# Side-chain swaps in an antibody Fv against a DUF982 protein

The target was a DUF982 domain-containing protein from Rhizobiaceae.

Target sequence: MAEIRKWARPISFVSPLTGDYRTIESASDAIAVLRGAGWPVQAGKQLREARKICVEVIDGKRPPAEARRAFIAAAVEAHVFVKEK

Starting Fv sequence: VH: QVQLVQSGAEVKKPGASVKVSCKASGYTFTDTDMHWVRQAPGQGLEWMGYIYPRSGYTKYNEKFRGKATMTSDTSASTAYMELSSLRSDDTAVYYCARRNLIRGGLDYWGQGTTVTVSS VL: DIVMTQSPSTLSASVGDRVTITCKASQDIMDDLAWYQQKPGKAPKLLISDATSLKSGVPSRFSGSGSGTEFTLTISSLQPDDFATYFCQQIDSYPFTFGQGTKLEIK

In silico complex, binder last:
Amino acid sequence: MAEIRKWARPISFVSPLTGDYRTIESASDAIAVLRGAGWPVQAGKQLREARKICVEVIDGKRPPAEARRAFIAAAVEAHVFVKEK
Amino acid sequence: QVQLVQSGAEVKKPGASVKVSCKASGYTFTDTDMHWVRQAPGQGLEWMGYIYPRSGYTKYNEKFRGKATMTSDTSASTAYMELSSLRSDDTAVYYCARRNLIRGGLDYWGQGTTVTVSS
Amino acid sequence: DIVMTQSPSTLSASVGDRVTITCKASQDIMDDLAWYQQKPGKAPKLLISDATSLKSGVPSRFSGSGSGTEFTLTISSLQPDDFATYFCQQIDSYPFTFGQGTKLEIK
Repeated sequence: MAEIRKWARPISFVSPLTGDYRTIESASDAIAVLRGAGWPVQAGKQLREARKICVEVIDGKRPPAEARRAFIAAAVEAHVFVKEK
Repeated sequence: QVQLVQSGAEVKKPGASVKVSCKASGYTFTDTDMHWVRQAPGQGLEWMGYIYPRSGYTKYNEKFRGKATMTSDTSASTAYMELSSLRSDDTAVYYCARRNLIRGGLDYWGQGTTVTVSS
Repeated sequence: DIVMTQSPSTLSASVGDRVTITCKASQDIMDDLAWYQQKPGKAPKLLISDATSLKSGVPSRFSGSGSGTEFTLTISSLQPDDFATYFCQQIDSYPFTFGQGTKLEIK
């Protein structure tokens, strides 16, 4: 039984490359953004770590809060504005 | 169900160009990248690049920059790849393939388009 | 460019055998590896993504393992339908390079 585990406080993301608006509530949402064409960099330590942690959360090996934190770290590394609310 | 249907086989002379199409159905065409992969006769697979249909953003393998041009028509849910200044070593099967952003990988492929370049 | 090296290049096996195909990356690609099966005249078919995640509809006799630079595809009990060419692909860094392929032949 697969269940999407959402974190409590969503993150709003607007791609600086494509203008796409996304609400990030889960590791699945996060990894789709990190891998998508709208993410401005394709390299970086925090980007790679966030992809790894998101996959592990999706697999049930880590709590969702770790993917949320990792996504924010990747955004800081990439100079991507995100809004927490 | 996801389906990618490519245009038919092409025979061209050196110096010509060819435009291969890839019509997508069974998913929202603008939700992810469309990739192109080449396979020369008896050879392995080569990643050529992708297009993101929502914005038209493209990423090319540098090997094919200037040779391949990737475009899309979102109203027709169709991706295109044009090969210019064809040479005999451009003879290959060309595939379109959809990327799965959550699990990674190219999870659905077109049937392939054979392009033959001969004098 | 990240070089993906598969071994063996050709593997002869019988129905019922357990086979293992390896793929080595020239640099750390974490778990960003996919495995594909290709039969003559057909498009490749995704078997495994993220090194270990089996695609829906792929038989459970297929499994993947590894991380970093060394990865394996295992077929636990070979079936007639499994004779094909297998490719790995890294999806960590552009360009998303493939291994050269492993042809699995009937003995």

All structures described here were computer models, and the binding outcomes were predicted from them, not measured.

## 1. R to Y at position H:99

The first variant swapped R to Y at position H:99, and predicted binding was weaker. (H: and L: mark the binder's heavy and light chains, each numbered sequentially; target residues have no prefix.) In CDR-H3, H:R99 sat near the target's R35, putting like charges side by side. Tyrosine removed that charge but could not be placed reliably in the model, leaving the loss unexplained. The starting design remained the template, the best design so far and the base for the next swap.

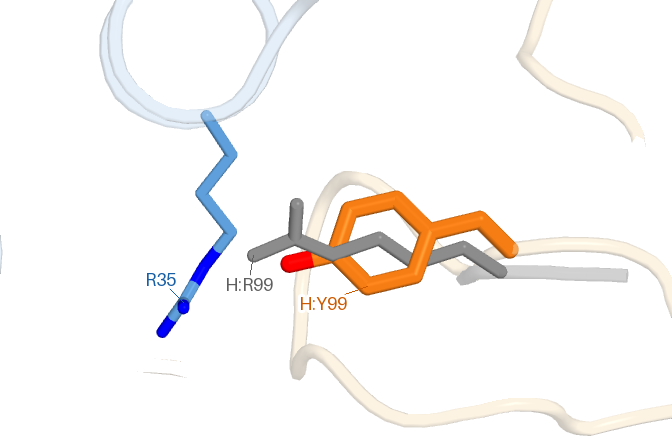
R to Y at position H:99, with the old side chain in gray, the new one in orange and the target's R35 in blue. Here and below, any dashes link polar atoms that lie close in one sampled model; the text follows the consensus of the predictions, so the two can differ.

## 2. D to E at position L:50

With D to E at position L:50, in CDR-L2, computed binding went down sharply. L:D50 had formed a salt bridge with R35, whereas the glutamate's position was uncertain. Both side chains carry a negative charge, but glutamate is longer by a methylene group, which suggested that this site depended on the shorter reach of aspartate. The template kept L:D50.

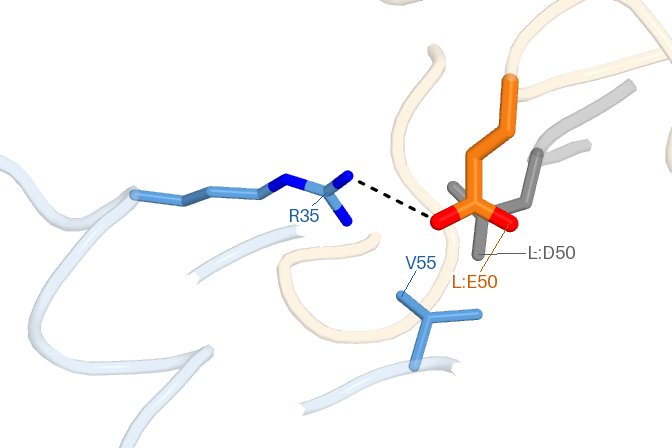
D to E at position L:50, shown with the target's R35 and V55.

## 3. D to E at position L:32

Swapping D to E at position L:32, in CDR-L1, had a positive predicted effect. The aspartate had made salt bridges with R35 and R51, both on target helices. Glutamate preserved them and also lay against R51, so its extra length probably added packing without spoiling the charge pairing. The same chemical change had thus gone opposite ways at L:32 and L:50, although both faced R35. This variant became the template.

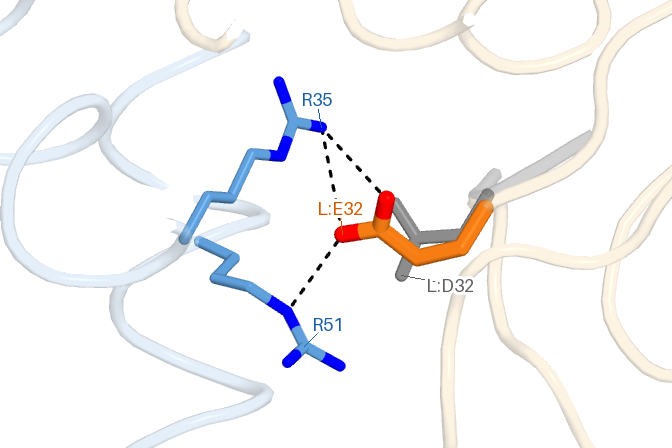
D to E at position L:32, shown with the target's R35 and R51.

## 4. I to G at position H:102

The swap of I to G at position H:102 was predicted to destabilize the complex greatly. This CDR-H3 isoleucine had rested against I31 while its backbone hydrogen-bonded to R35. The model gave no dependable placement for glycine. Having no side chain, glycine offers little packing surface and frees the backbone, so it may have loosened the loop that held R35. The swap was dropped.

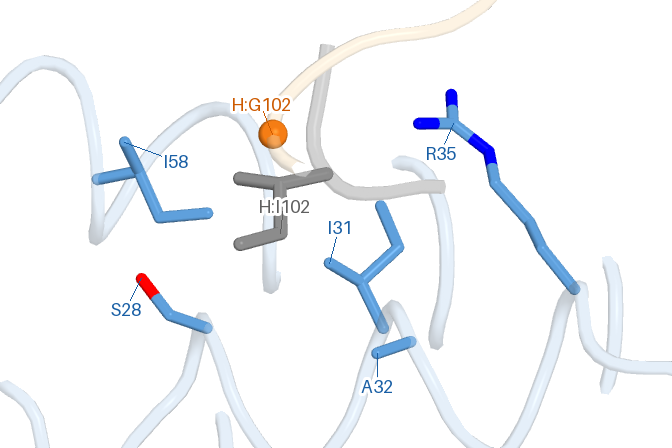
I to G at position H:102, with the variant laid onto the template's pose beside the target's S28, I31, A32, R35 and I58.

## 5. I to Y at position L:91

Predicted binding was stronger after I to Y at position L:91, in CDR-L3. The isoleucine had made no lasting contact with the target, and tyrosine only grazed R35. Elsewhere, a hydrogen bond from H:R99 to the R35 backbone was lost, as was the packing of L:M30 against K52. These contacts did not account for the gain. L:Y91 joined L:E32 in the template.

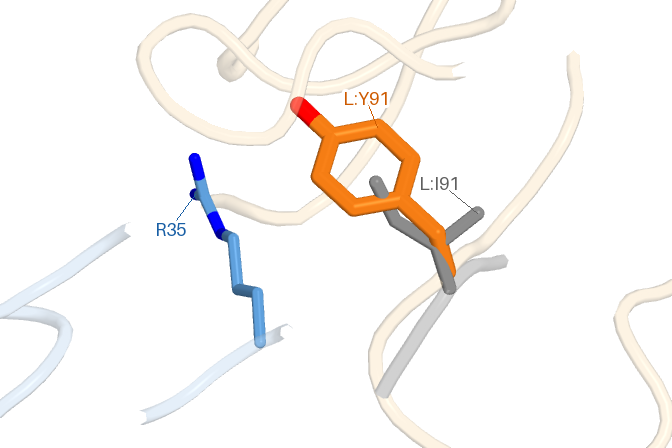
I to Y at position L:91, shown with the target's R35.

## 6. L to F at position H:101

For L to F at position H:101, the predicted effect was strongly negative. The CDR-H3 leucine had nestled against A32, R35 and G36, where a target helix gave way to a loop, and its backbone had hydrogen-bonded to R35. Phenylalanine lost that arrangement and merely brushed I31 and A32. Both residues are hydrophobic, so shape was the likely problem: a broad, flat ring may not have fitted where a branched side chain did. The template kept H:L101.

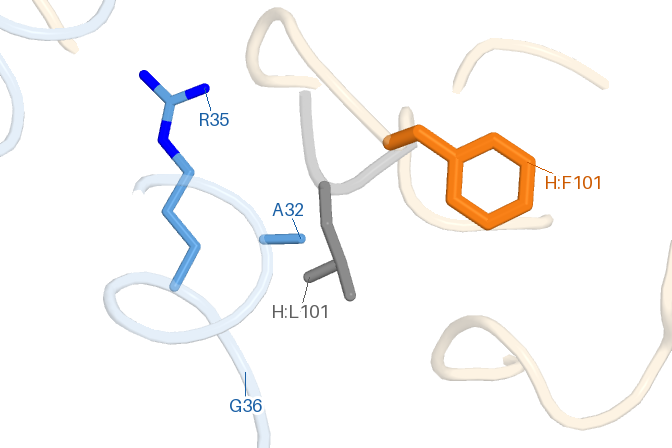
L to F at position H:101, shown with the target's A32, R35 and G36.

## 7. Y to W at position L:91

Changing Y to W at position L:91 made predicted binding much weaker. Tyrosine had been in only marginal contact with R35, and the model left tryptophan's placement unresolved. Its larger double ring may have exceeded the room available, although no contact demonstrated this. L:Y91 stayed.

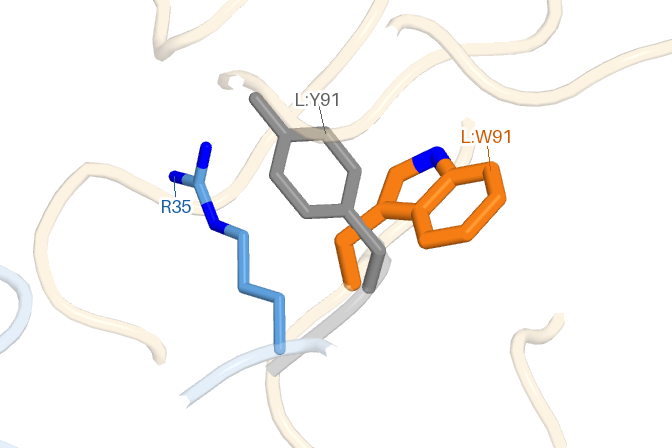
Y to W at position L:91, with the variant laid onto the template's pose beside the target's R35.

## 8. I to Q at position H:102

Computed binding was about the same with I to Q at position H:102. In this template, isoleucine leaned on S28 and made its backbone hydrogen bond to R35. Glutamine retained both and also reached A32. Elsewhere, H:Y52 replaced H:Y57 against T18, and H:R103 gained packing with I58. Taken with the glycine variant, this suggested that the position needed a side chain of some substance, though not necessarily a hydrophobic one. The template was unchanged.

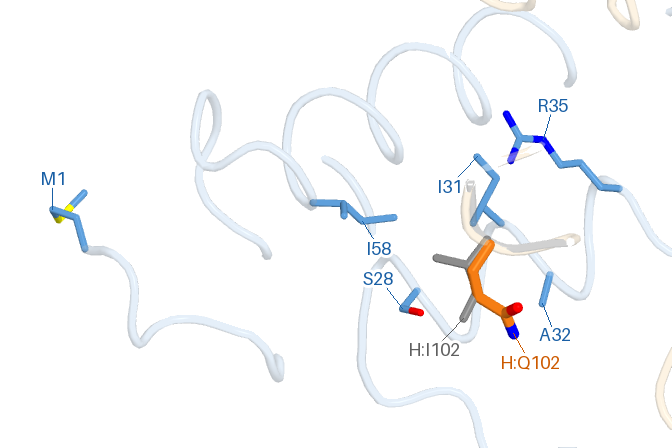
I to Q at position H:102, shown with target residues including S28, I31, A32 and R35.

## 9. D to L at position L:31

The swap of D to L at position L:31, in CDR-L1, was predicted to stabilize the complex. Aspartate had found no consistent partner, whereas leucine settled against K52 and V55 on a target helix. Valine and the hydrocarbon stem of lysine offer a nonpolar surface, and covering it plausibly explained the gain.

Other contacts shifted too. H:R103 gained packing with I58 and L:M30 with K52, while H:Y52 left D20, H:Y57 left T18, and L:D28 lost its salt bridge with R48. L:L31 was carried forward alongside L:E32 and L:Y91.

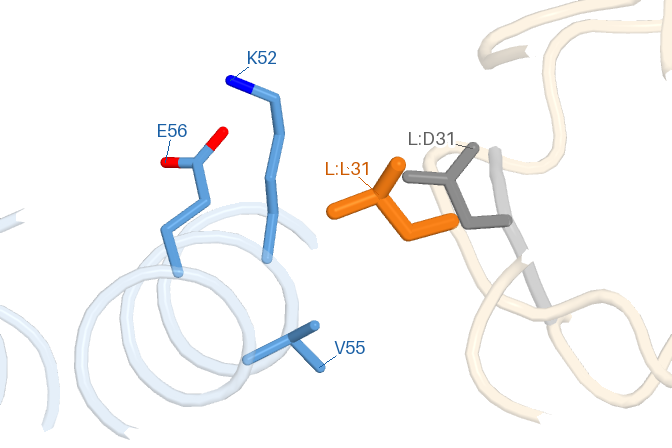
D to L at position L:31, shown with the target's K52, V55 and E56.

## 10. R to Y at position H:99

On the updated template, R to Y at position H:99 had an essentially neutral predicted effect. Tyrosine replaced the like-charge pairing with packing against R35, but H:L101 lost its contact with G36, and these changes may have offset each other. The same swap had weakened predicted binding in the starting design, so its effect appeared to depend on the surrounding sequence. The template kept H:R99.

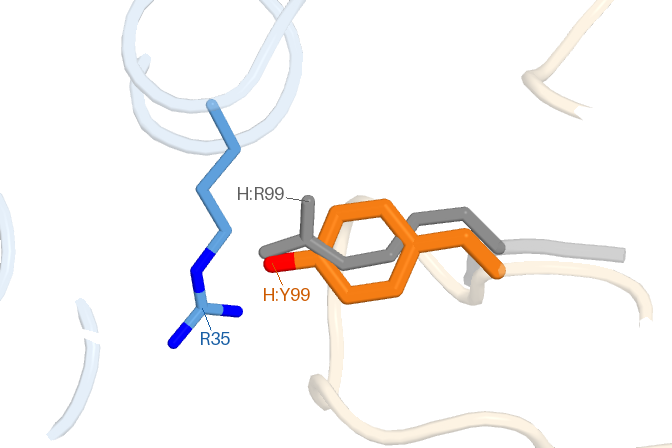
R to Y at position H:99, shown with the target's R35.

## 11. R to K at position H:54

Predicted binding hardly moved with R to K at position H:54, in CDR-H2. The arginine had paired with D20 in the starting design but had no persistent target contact in this template. Lysine formed a salt bridge with D20, while L:Y94 lost its packing against Q42. A salt bridge can yield little net benefit, because both charges give up some contact with water to form it. The swap was not adopted.

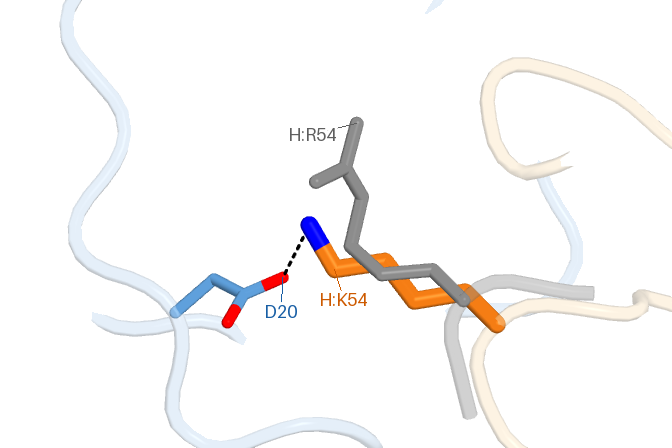
R to K at position H:54, shown with the target's D20.

## 12. D to F at position H:33

Computed binding went down with D to F at position H:33, in CDR-H1. Aspartate had only skimmed A37, whereas phenylalanine pressed against the target loop at G36 and A37. The contact between L:Y94 and Q42 disappeared, but that had also happened in the previous variant without a clear penalty. The contacts therefore left the decline unexplained; the ring's bulk or the loss of a negative charge may have mattered. H:D33 was retained.

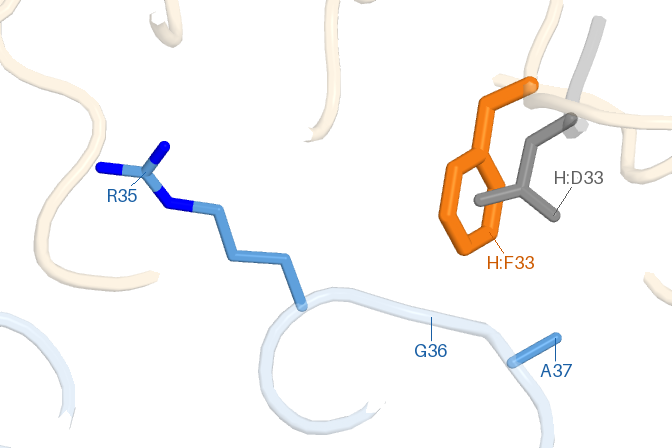
D to F at position H:33, shown with the target's R35, G36 and A37.

## 13. R to K at position H:103

Swapping R to K at position H:103, in CDR-H3, left predicted binding roughly level. Arginine had lain against I58 and formed a salt bridge with D59. Lysine did neither and made only glancing contact with R35, while H:R99 gained a hydrogen bond to the R35 backbone. Either that bond compensated, or the arginine's contacts contributed less than their appearance suggested. The template kept H:R103.

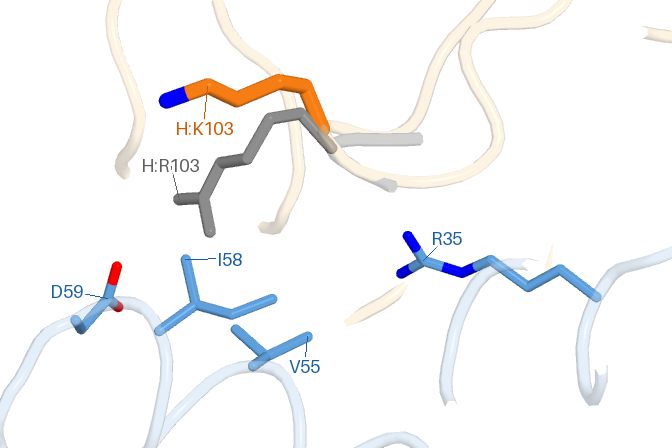
R to K at position H:103, shown with the target's R35, V55, I58 and D59.

## 14. Y to E at position L:91

The swap of Y to E at position L:91 was predicted to leave the complex about as stable as before. Tyrosine's faint contact with R35 vanished and glutamate made no sustained contact of its own, although H:R99 now packed against R35. An aromatic ring was evidently dispensable. Tyrosine and glutamate both have polar tips, lack isoleucine's branching next to the backbone and are smaller than tryptophan, which might explain why both were accommodated. L:Y91 remained in the template.

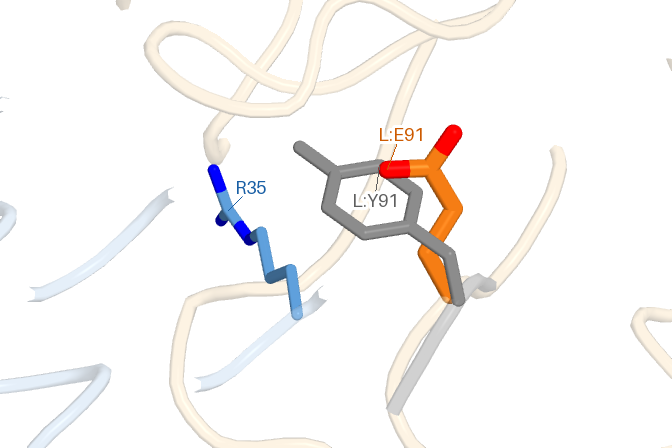
Y to E at position L:91, shown with the target's R35.

## 15. R to Y at position H:103

The predicted effect of R to Y at position H:103 was negative. The salt bridge with D59 was lost, and tyrosine only lightly met R35 and I58. L:L31 also came away from K52, while H:Y52 gained packing with D20. Lysine had given up the same salt bridge at no clear cost, so that loss alone was an unlikely cause. Removing the positive charge altogether, or disturbing L:L31, fitted both variants better. The swap was discarded.

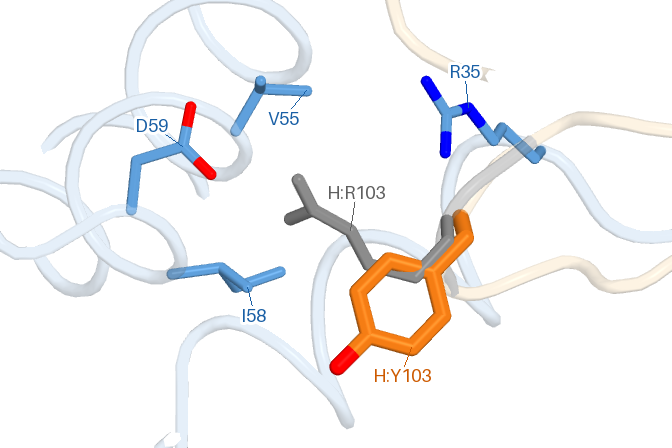
R to Y at position H:103, shown with the target's R35, V55, I58 and D59.

## The final design and what the predictions favored

The best design carried D to L at position L:31, D to E at position L:32 and I to Y at position L:91. Its predicted binding was much stronger than that of the start, and its interface was modeled with confidence.

Final Fv sequence: VH: QVQLVQSGAEVKKPGASVKVSCKASGYTFTDTDMHWVRQAPGQGLEWMGYIYPRSGYTKYNEKFRGKATMTSDTSASTAYMELSSLRSDDTAVYYCARRNLIRGGLDYWGQGTTVTVSS VL: DIVMTQSPSTLSASVGDRVTITCKASQDIMLELAWYQQKPGKAPKLLISDATSLKSGVPSRFSGSGSGTEFTLTISSLQPDDFATYFCQQYDSYPFTFGQGTKLEIK

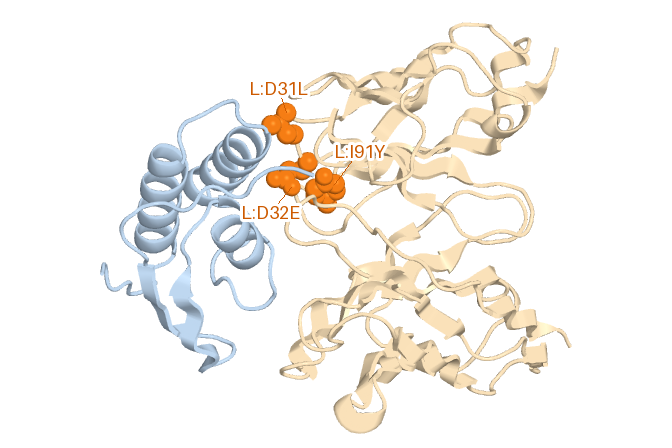
The whole final complex, with the target in pale blue, the binder in pale orange and the side chains that differ from the start as orange spheres.

The predictions favored a binder that met the target's arginines with acidic side chains of suitable length: glutamate at L:32 for R35 and R51, and aspartate at L:50 for R35. Beside them, leucine was preferred to aspartate at L:31, against K52 and V55. L:D92 paired with R48 and R51, and H:Y50, H:Y52 and H:Y57 gathered around A37, though no swap tested these positions.

In CDR-H3, whose backbone held R35, the models favored leucine at H:101, a side chain such as isoleucine or glutamine at H:102, and a positive residue at H:103. Tyrosine or glutamate served at L:91, and arginine or lysine at H:54.

By these predictions, the swaps most worth avoiding were glutamate at L:50, glycine at H:102, phenylalanine at H:101 and tryptophan at L:91. Aromatic rings were also disfavored at H:33 and H:103, and tyrosine at H:99 was neutral at best.